# A minibinder against a putative Frankia response regulator

The most distinctive residue at this site is a lysine on a target loop, sitting close to a cluster of aspartates. A binder that reaches for the lysine's positive charge must also face the negative charges beside it. Around this polar corner lie a greasy helix face and a short loop with an exposed phenylalanine.

The target is a putative two-component system response regulator from Frankia, a member of a family typically switched by phosphorylation of an aspartate. The binder is a 91-residue minibinder. Nothing here was measured at the bench: structures and binding effects alike are computed by a structure prediction model.

Target sequence: MDAPTALVVDDNEMLRALLGRILCAEGFRVSAAGSVEEALLLDAAAHDVLLIDLRLGGRSGADLIDELRRIDPAVTARCLVLTGAAGLDPVPAGLPVVTKPFTADELVAAVREVLRVDRGHGADRRHEADRRHEADGGYEADGGYGADGG

Starting binder sequence: MSKKEVFREVVRILAKEGLKSEEFRRMGKELVRRRLLEVLARYGIEPESEDDVDKLAEFLDGLRSAAEDGFELTPDLALEFFDDWYEEVTQ

Predicted starting complex, target first:
């Protein structure tokens, strides 16, 4: 069984290191980026979980999320947002959030919940594909009913 | 008492006093030096080098920065991270 991958995007070097060690101890293979540009160079959309601070120096973590949606619209199911307690930074709609301040346990729990929900979405996607083929009356090359029924 | 144990005691004291305290923000490395000298004097140990003070101060300032950026850092967790850091920098 391959270890899940996580990408930590935060411009604070020590916080990045702390988060990386915490997640590595939880069994993740962790990559870390200090900026939007660095995250994109690390192929951010390919990771199982993306932990993204909204404040990334001169750019917003929301900008990174928007770029990742363009690359792969399904990526938002794998994103977890770190945001300040004051709520001054707009959080992209529908994404799970860890509010600062936070503990190591809170972070780990949130990351694991992202993975759990994403796996559930994959199962739902397969069931939706089956319904679409049946509703279409079976004119597709796969023979309609039962071709993707699994 | 070993050098690691001395440093560890300094980390414990400063983490318990508060890494975001006004005293630590204002004094920085000088506070680290003072706490180190206090621990050393308690156990009758001579300091080895100013480089040790520099490295320990840099480590503690990094923890302060992470705490200011919202990570809730307990003294116990600071000590766990110190243990990992110390092993890394001495090898």
């Amino acid at each position: 069984m391959d270890a899940p991958t996580a990408l930590v995007v935060d411009d604070n070097e020590m916080l990045r290191a702390l988060l990386g060690r915490i997640l590595c101890a939880e069994g993740f293979r962790v990559s870390a980026a200090g900026s939007v540009e660095e995250a994109l160079l690390l192929d951010a959309a390919a990771h199982d979980v993306l932990l993204i601070d909204l404040r990334l120096g001169g750019r917003s973590g929301a900008d990174l999320i928007d770029e990742l949606r363009r690359i792969d619209p399904a990526v938002t199911a794998r994103c977890l947002v770190l945001t300040g307690a004051a709520g001054l930074d707009p959080v992209p709609a529908g994404l799970p959030v860890v509010t600062k301040p936070f503990t190591a346990d809170e972070l780990v729990a949130a990351v694991r919940e992202v993975l759990r929900v994403d796996r559930g979405h994959g199962a739902d996607r397969r069931h939706e594909a089956d319904r679409r083929h049946e509703a279409d009356g079976g004119y597709e090359a796969d023979g309609g009913y039962g071709a993707d029924g699994g | 008492m070993s050098k690691k144990e001395v440093f560890r005691e300094v980390v414990r004291i400063l983490a318990k006093e508060g890494l975001k305290s006004e005293e630590f923000r204002r004094m920085g490395k000088e506070l680290v030096r003072r706490r180190l000298l206090e621990v050393l004097a308690r156990y009758g140990i001579e300091p080895e080098s100013e480089d040790d003070v520099d490295k320990l101060a840099e480590f503690l300032d990094g923890l302060r920065s992470a705490a200011e950026d919202g990570f809730e850092l307990t003294p116990d967790l600071a000590l766990e991270f110190f243990d990992d850091w110390y092993e890394e920098v001495t090898q």

The lysine is target K100, and the aspartates are target D10, D11 and D53. The greasy helix face includes target M14, L15, L18 and I22, with R21 at its edge; the loop phenylalanine is target F102. The starting binder meets them with helix 4, the loop after it, and helix 5. Each trial below changes the parent sequence, meaning the best design so far.

## Trial 1: L63->A + S65->A + E72->A + F81->Q

On binder helix 4, L63 packs against target M14 and L18, while S65 hydrogen-bonds to target N12 through both backbone and side chain. In the following loop, E72 pairs backbone to backbone with target F102 and lies against F102 and T103. On helix 5, F81 covers target M14, L18 and R21.

The complex formed by the target and the binder bearing these four mutations is likely much looser than with the parent sequence, which stays in place. The model cannot settle on a pose for the variant, so its new contacts are unknown. A plausible reason is the loss of greasy bulk at 63 and 81 together.

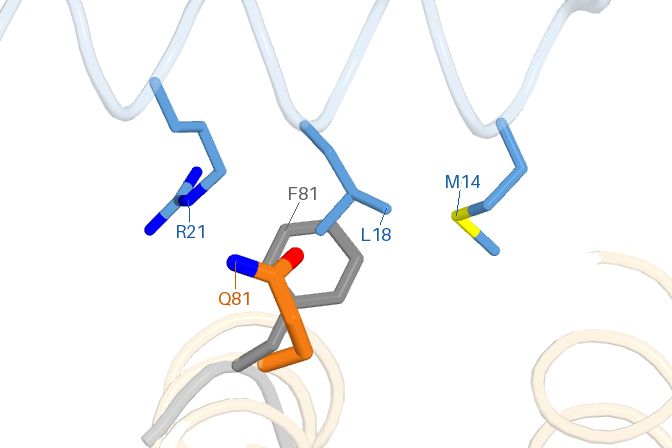
Close-up of F81->Q near target M14, L18 and R21, with the old side chain gray, the new one orange and the target's residues blue. In every panel, a dashed line is a polar contact in that particular model; only those that persist from model to model count as bonds in the text.

## Trial 2: L63->N + A66->G + D69->N + F81->N

L63 and F81 have the roles just described. A66, also on helix 4, packs on target M14 and L15. D69, near the end of that helix, forms a salt bridge with target K100, makes a backbone hydrogen bond to it, and rests on N12 and L15, despite the like charges of D10, D11 and D53 nearby.

It seems that this set, when placed in the parent sequence, is strongly unfavorable to predicted binding, and the parent is kept. No reliable placement emerges for the new side chains. Polar asparagines probably suit the greasy helix face poorly, and N69 lacks the charge to pair with K100.

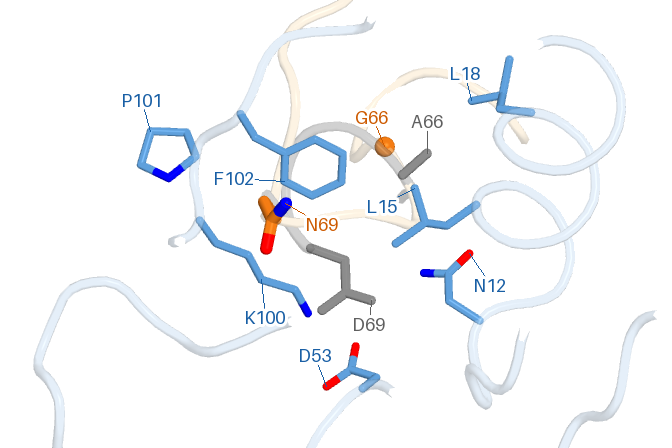
Close-up of D69->N and A66->G, with target residues including N12, L15, D53, K100 and F102.

## Trial 3: L63->Q + D69->A

This pair changes the leucine packed on target M14 and L18 and the aspartate bridged to target K100.

The L63->Q + D69->A variant should bind the target far less tightly than the parent sequence, by the model's estimate; the parent remains. Q63 only grazes L18. A69 keeps its packing on N12 and L15 and its backbone hydrogen bond to K100, but the salt bridge is gone. Elsewhere, A66 gains L18 and F81 loses M14. Losing the charge pair is a likely contributor, even though alanine also removes the repulsion from the aspartates.

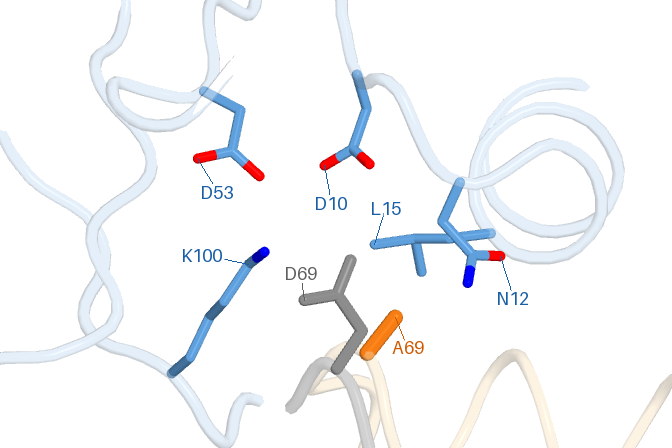
Close-up of D69->A beside target D10, N12, L15, D53 and K100.

## Trial 4: A66->K + D69->Q + E72->I

The small A66 sits against target M14 and L15, D69 bridges to K100, and E72 lines up with F102 and T103 in the loop.

Following these three mutations, the binder–target complex shows severely impaired predicted binding, and the parent sequence is unchanged. The interface cannot be modelled with confidence. A long, charged lysine is probably a poor fit where alanine lies against greasy residues, though the other two changes may share the blame.

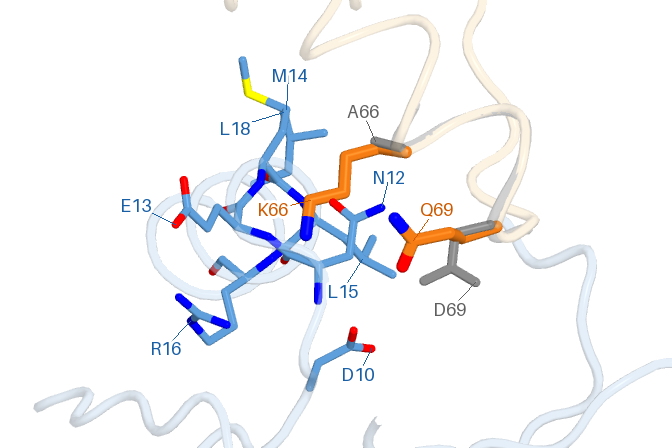
Close-up of D69->Q and A66->K, with target residues including N12, M14, L15 and L18.

## Trial 5: L40->I + F71->L + D76->R

F71, in the loop after helix 4, packs on target L15, L18, I22, F102 and A104. L40 on helix 3 and D76 on helix 5 have no steady contact with the target.

Predicted binding outlook for L40->I + F71->L + D76->R: likely positive, by a plain margin. All three mutations carry forward into the parent sequence. L71 keeps every contact of the old phenylalanine except A104, and L63 loses M14. The contacts thus shrink slightly and do not explain the gain; they show only that leucine can still fill most of this greasy patch.

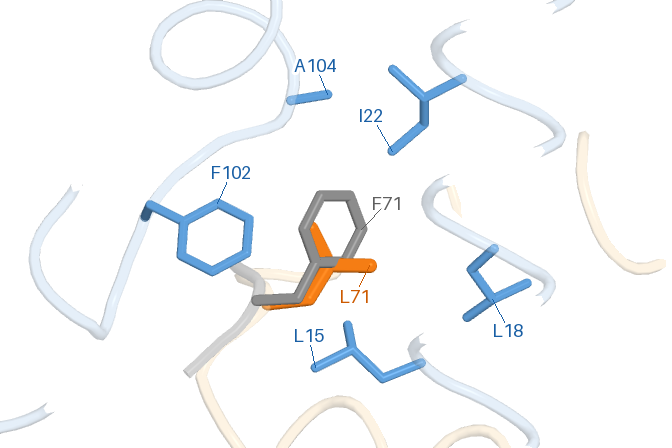
Close-up of F71->L among target L15, L18, I22, F102 and A104.

## Trial 6: A66->V + E88->S

A66 packs on target M14 and L15. Near the end of helix 5, E88 forms a salt bridge with target R21.

The complex formed by the target and the binder bearing A66->V + E88->S is likely looser than with the parent sequence, which is retained. V66 holds the same two contacts, while S88 touches nothing steadily. L77 gains L18, but L63 loses L18 and F81 loses R21. Serine has no charge to offer R21, which may account for part of the loss.

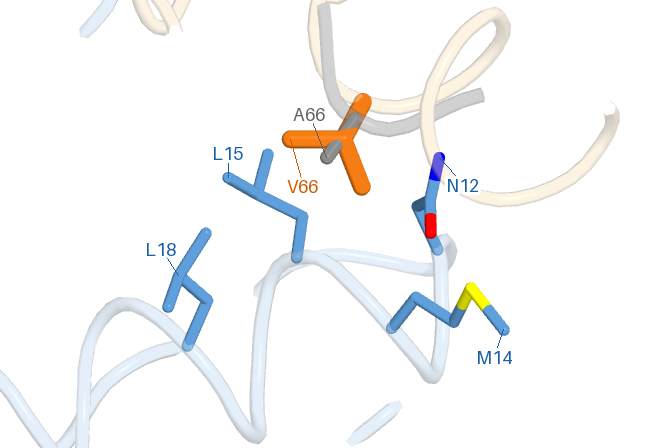
Close-up of A66->V near target N12, M14, L15 and L18.

## Trial 7: S65->G + D69->S + E72->K + R76->E

S65 hydrogen-bonds to target N12, D69 bridges to K100, and E72 now packs on P101, F102 and T103 while pairing with F102's backbone. R76 has no steady target contact.

It seems that this combination, when placed in the parent sequence, is unfavorable to predicted binding, so it is not adopted. G65 has only a faint touch on N12. S69 gains a hydrogen bond to N12 and keeps its backbone bond to K100, but not the salt bridge. K72 retains all of E72's contacts, and E76 remains uninvolved. The missing charge pair at 69 is one probable cost.

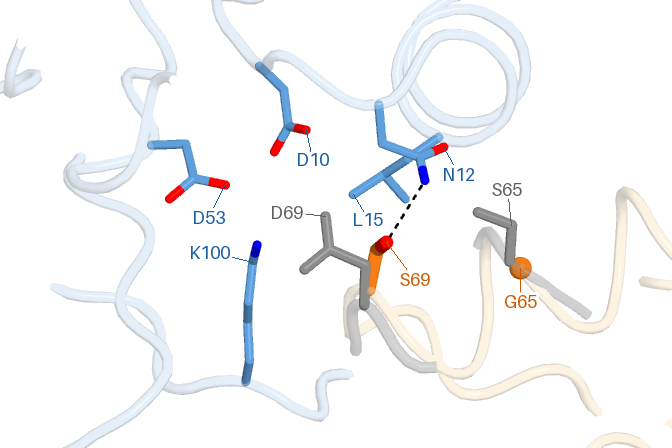
Close-up of D69->S and S65->G near target D10, N12, L15, D53 and K100.

## Trial 8: F81->V + D84->S

On helix 5, F81 packs on target L18, R21 and I22, and D84 lightly touches R21.

The F81->V + D84->S variant should bind the target much less tightly than the parent sequence, according to the prediction, and the parent stands. V81 reaches only L18; S84 still makes a light touch on R21. Valine is smaller than phenylalanine and probably covers too little of this surface.

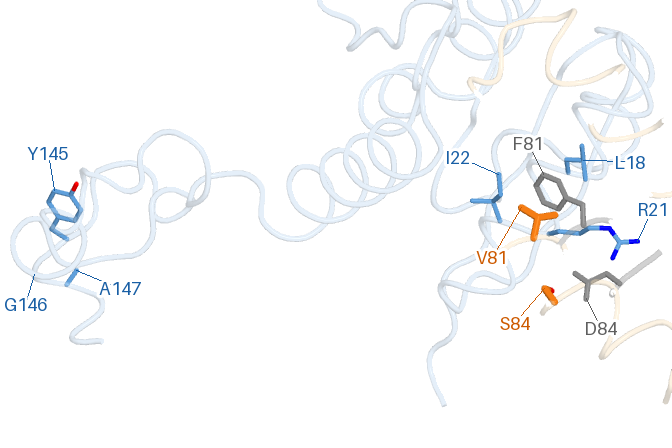
Close-up of F81->V and D84->S, with target residues including L18, R21 and I22.

## Trial 9: D69->W + D84->V

D69 carries the K100 salt bridge, and D84 sits lightly against target R21.

Following D69->W + D84->V, the binder–target complex shows strongly impaired predicted binding; neither mutation is kept. W69 packs on D11 and N12 and preserves the backbone hydrogen bond to K100, while V84 packs on R21. Contact is therefore not absent. More likely, a large, uncharged tryptophan is a poor substitute for a charge partner to K100.

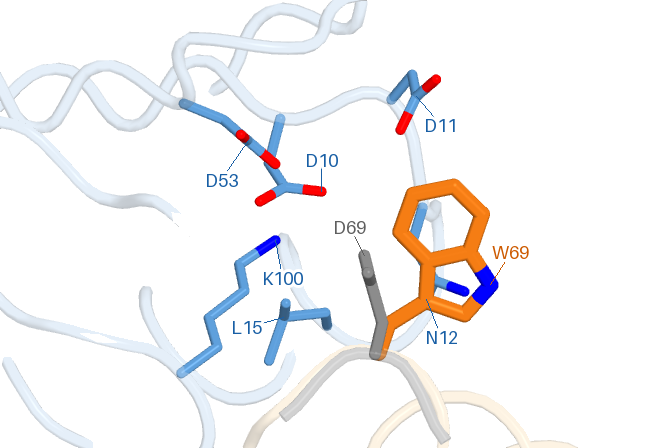
Close-up of D69->W among target D10, D11, N12, L15, D53 and K100.

## Trial 10: K20->A + L60->I + E72->V + E80->D

E72 packs on target P101, F102 and T103 and pairs with F102's backbone. K20 in a loop, L60 on helix 4 and E80 on helix 5 make no steady target contact.

Predicted binding outlook for K20->A + L60->I + E72->V + E80->D: likely positive, again plainly so. The whole set joins the parent sequence. V72 keeps the backbone pairing and the packing on F102 and T103 but gives up P101; F59 now packs on M14. An uncharged, greasy side chain may suit F102 better than glutamate, though three other mutations came with it.

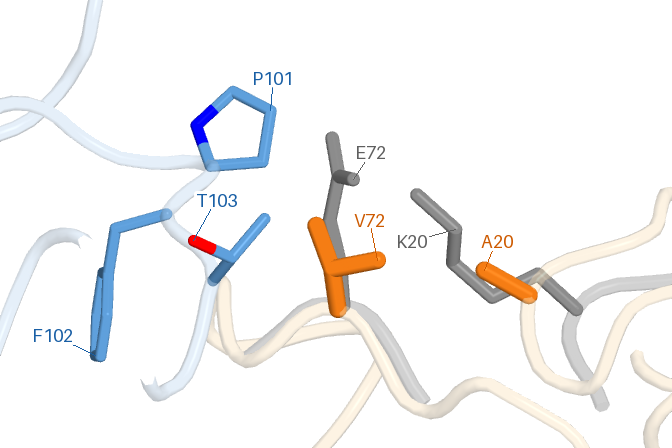
Close-up of E72->V and K20->A, with target P101, F102 and T103.

## Trial 11: F59->L + S65->A + F81->Y + E88->Q

F59 on helix 4 packs on target M14. S65 hydrogen-bonds to N12 through its side chain, F81 packs on L18 and R21, and E88 lightly touches R21.

The complex formed by the target and the binder bearing these mutations is likely far looser than with the parent sequence, which survives. L59 barely reaches M14, and A65 bonds to N12 only through its backbone. Y81 packs on M14, A17 and L18, while Q88 loses its touch. Alanine cannot replace serine's side-chain hydrogen bond, a possible part of the cost.

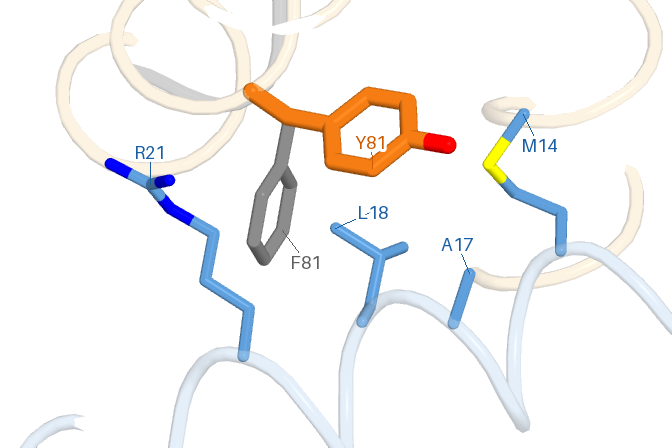
Close-up of F81->Y near target M14, A17, L18 and R21.

## Trial 12: E58->D + F59->M

Both residues sit on helix 4. E58 has no steady target contact, while F59 packs on target M14.

It seems that E58->D + F59->M, when placed in the parent sequence, is favorable to predicted binding by a plain margin, and both mutations are carried forward. M59 makes only a slight contact with M14, and D58 makes none. The contacts do not explain this improvement.

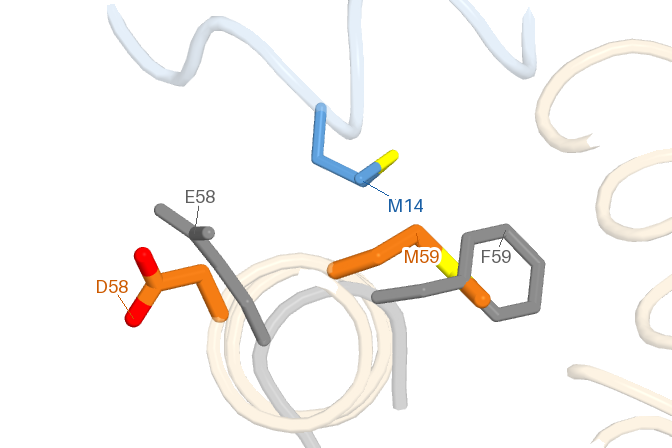
Close-up of F59->M and E58->D beside target M14.

## Trial 13: R25->K + S65->E + L71->F + V72->E

S65 bonds to target N12 through backbone and side chain. L71 packs on L15, L18, I22 and F102, and V72 on F102 and T103. R25, on helix 2, is away from the target.

This variant should bind the target much less tightly than the parent sequence, the model suggests, and is set aside. E65 keeps only the backbone bond. F71 regains A104 and touches L19 rather than L18; E72 regains P101 and keeps its backbone pairing. More contacts do not mean a better prediction here. Replacing serine with a larger, charged side chain may be part of the problem.

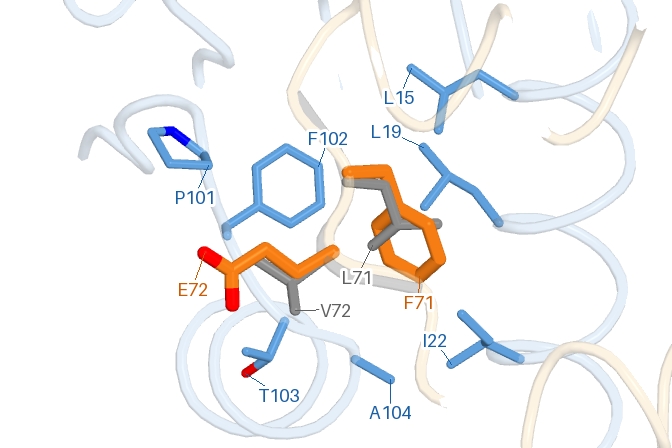
Close-up of L71->F and V72->E, with target residues including L15, I22, P101, F102 and A104.

## Trial 14: M59->F + G62->L + D69->S + V72->E

M59 and G62 lightly touch target M14 from helix 4, D69 bridges to K100, and V72 lies on F102 and T103.

Following these four mutations, the binder–target complex shows heavily impaired predicted binding, leaving the parent sequence as it was. F59 makes no steady contact, while L62 packs on M14. S69 hydrogen-bonds to N12 but loses the K100 salt bridge, and E72 packs only on T103. L63 loses M14, S65 its backbone bond to N12, and L77 its packing on I22. The lost charge pair is again a likely contributor.

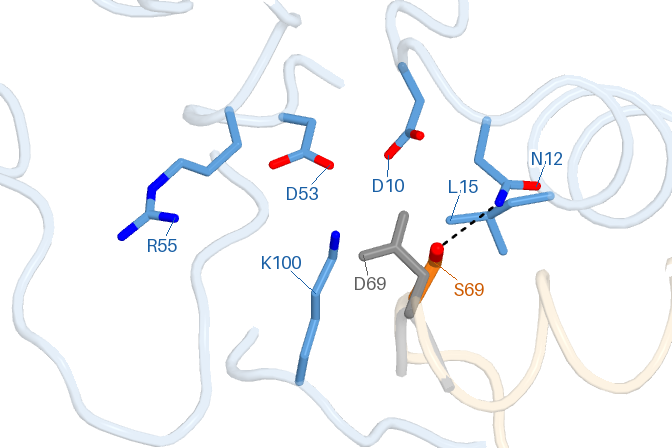
Close-up of D69->S, with target residues including D10, N12, L15, D53 and K100.

## Trial 15: A66->R + D69->S + D80->E

A66 packs on target M14 and L15, D69 bridges to K100, and D80 on helix 5 lightly touches R21.

Predicted binding outlook for A66->R + D69->S + D80->E: likely strongly negative. The parent sequence holds, and the variant's binding pose is too uncertain to read. Arginine is long and charged, so it probably fits poorly against the greasy pair that A66 covers.

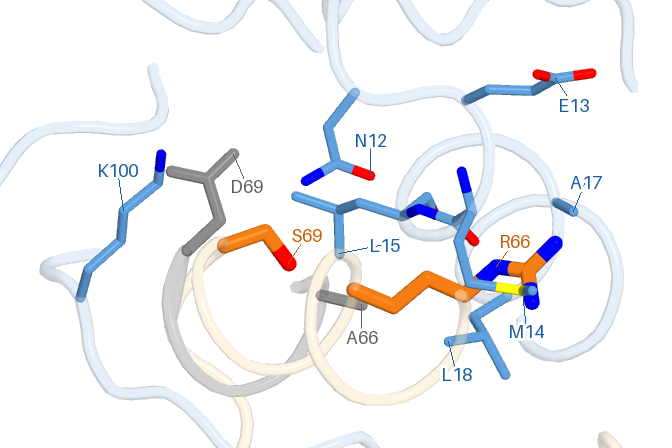
Close-up of D69->S and A66->R, with target residues including N12, M14, L15, L18 and K100.

## Trial 16: D69->Q + V72->W + L73->V

D69 bridges to target K100, V72 packs on F102 and T103, and L73, in the same loop, packs on L18.

The complex formed by the target and the binder bearing D69->Q + V72->W + L73->V is likely looser than with the parent sequence, which is retained. Q69 packs on N12 and keeps the backbone bond to K100. W72 keeps its backbone pairing but packs only on T103, and V73 merely brushes L18. Neutral glutamine cannot restore the salt bridge, a probable share of the loss.

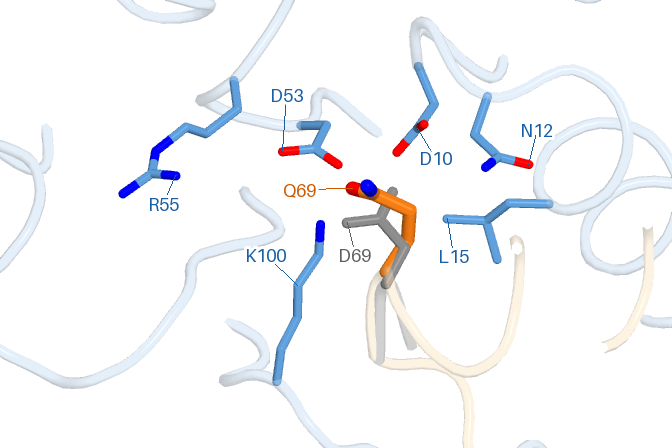
Close-up of D69->Q, with target residues including D10, N12, L15, D53 and K100.

## Trial 17: S65->A + L71->Q + V72->I + L77->K

S65 bonds to target N12, L71 fills the patch around L15, L18, I22 and F102, V72 packs on F102 and T103, and L77 on helix 5 packs on I22.

It seems that this set, when placed in the parent sequence, is highly unfavorable to predicted binding, and none of it is adopted. The model offers no dependable interface. Polar Q71 and charged K77 both replace leucines facing greasy residues, a likely mismatch.

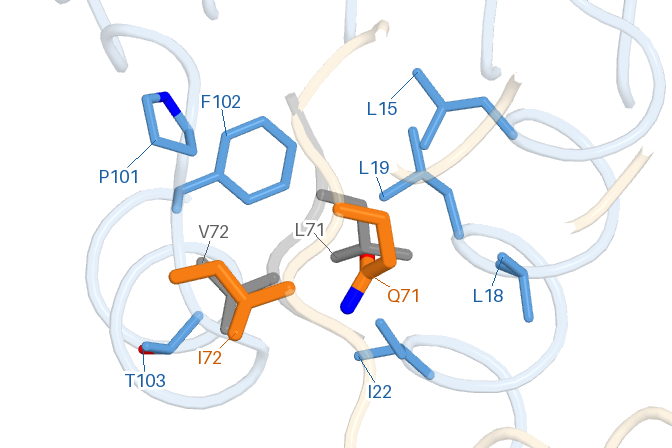
Close-up of L71->Q and V72->I, with target residues including L15, L18, I22, F102 and T103.

## Trial 18: A66->R + L73->F + F81->W

A66 packs on target M14 and L15, L73 on L18, and F81 on M14, A17, L18 and R21.

The A66->R + L73->F + F81->W variant should bind the target far less tightly than the parent sequence, as modelled, so the parent is unchanged. Its pose cannot be trusted. All three new side chains are larger, and crowding is a reasonable suspicion.

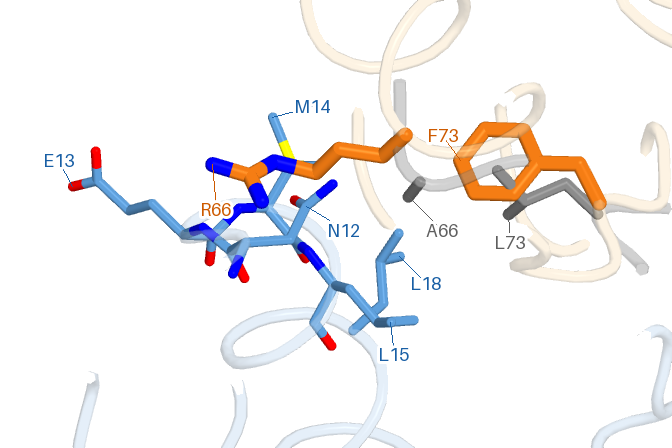
Close-up of A66->R and L73->F, with target N12, E13, M14, L15 and L18.

## The resulting design

The overall best is the sequence formed in trial 12, combining the mutations of trials 5, 10 and 12. It is predicted to bind far better than the starting design, with a confidently modelled interface.

Final binder sequence: MSKKEVFREVVRILAKEGLASEEFRRMGKELVRRRLLEVIARYGIEPESEDDVDKLADMIDGLRSAAEDGLVLTPRLALDFFDDWYEEVTQ

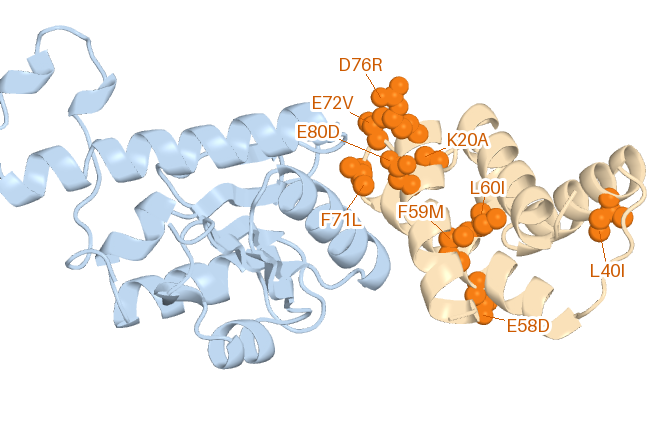
The whole final complex, with the target pale blue, the binder pale orange, and side chains that differ from the start shown as orange spheres.

## What this target wants from a binder

The predictions favor an acidic residue at binder position 69, facing target K100. Alanine, asparagine, glutamine, serine and tryptophan all appear in weaker variants, even where the backbone bond to K100 survives. Each came with other mutations, so the case is consistent rather than isolated.

On helix 4, they favor leucine at 63, serine at 65 for target N12, and small alanine at 66. Lysine or arginine at 66 accompanies large predicted losses; valine keeps the contacts but appears in a weaker pair.

In the loop, leucine at 71 and valine at 72 belong to the best design, alongside backbone pairing with target F102 from G70 and V72. Returning to phenylalanine and glutamate is unfavorable in the combination tested. Leucine at 73 is the safer choice for L18.

On helix 5, leucine at 77 suits I22, and phenylalanine at 81 suits the surface around M14, A17, L18 and R21. Every replacement tried at 81, whether smaller, polar or larger, sits in a much weaker variant. An acidic residue at 84 can pair with R21.

What to avoid is polar or charged side chains against the greasy helix face, and loss of the negative charge opposite K100. Contact gains alone are a poor guide: some weaker variants gain them, and some better ones lose them. Testing single mutations at 59, 71 and 72 would show which changes carry the predicted improvement.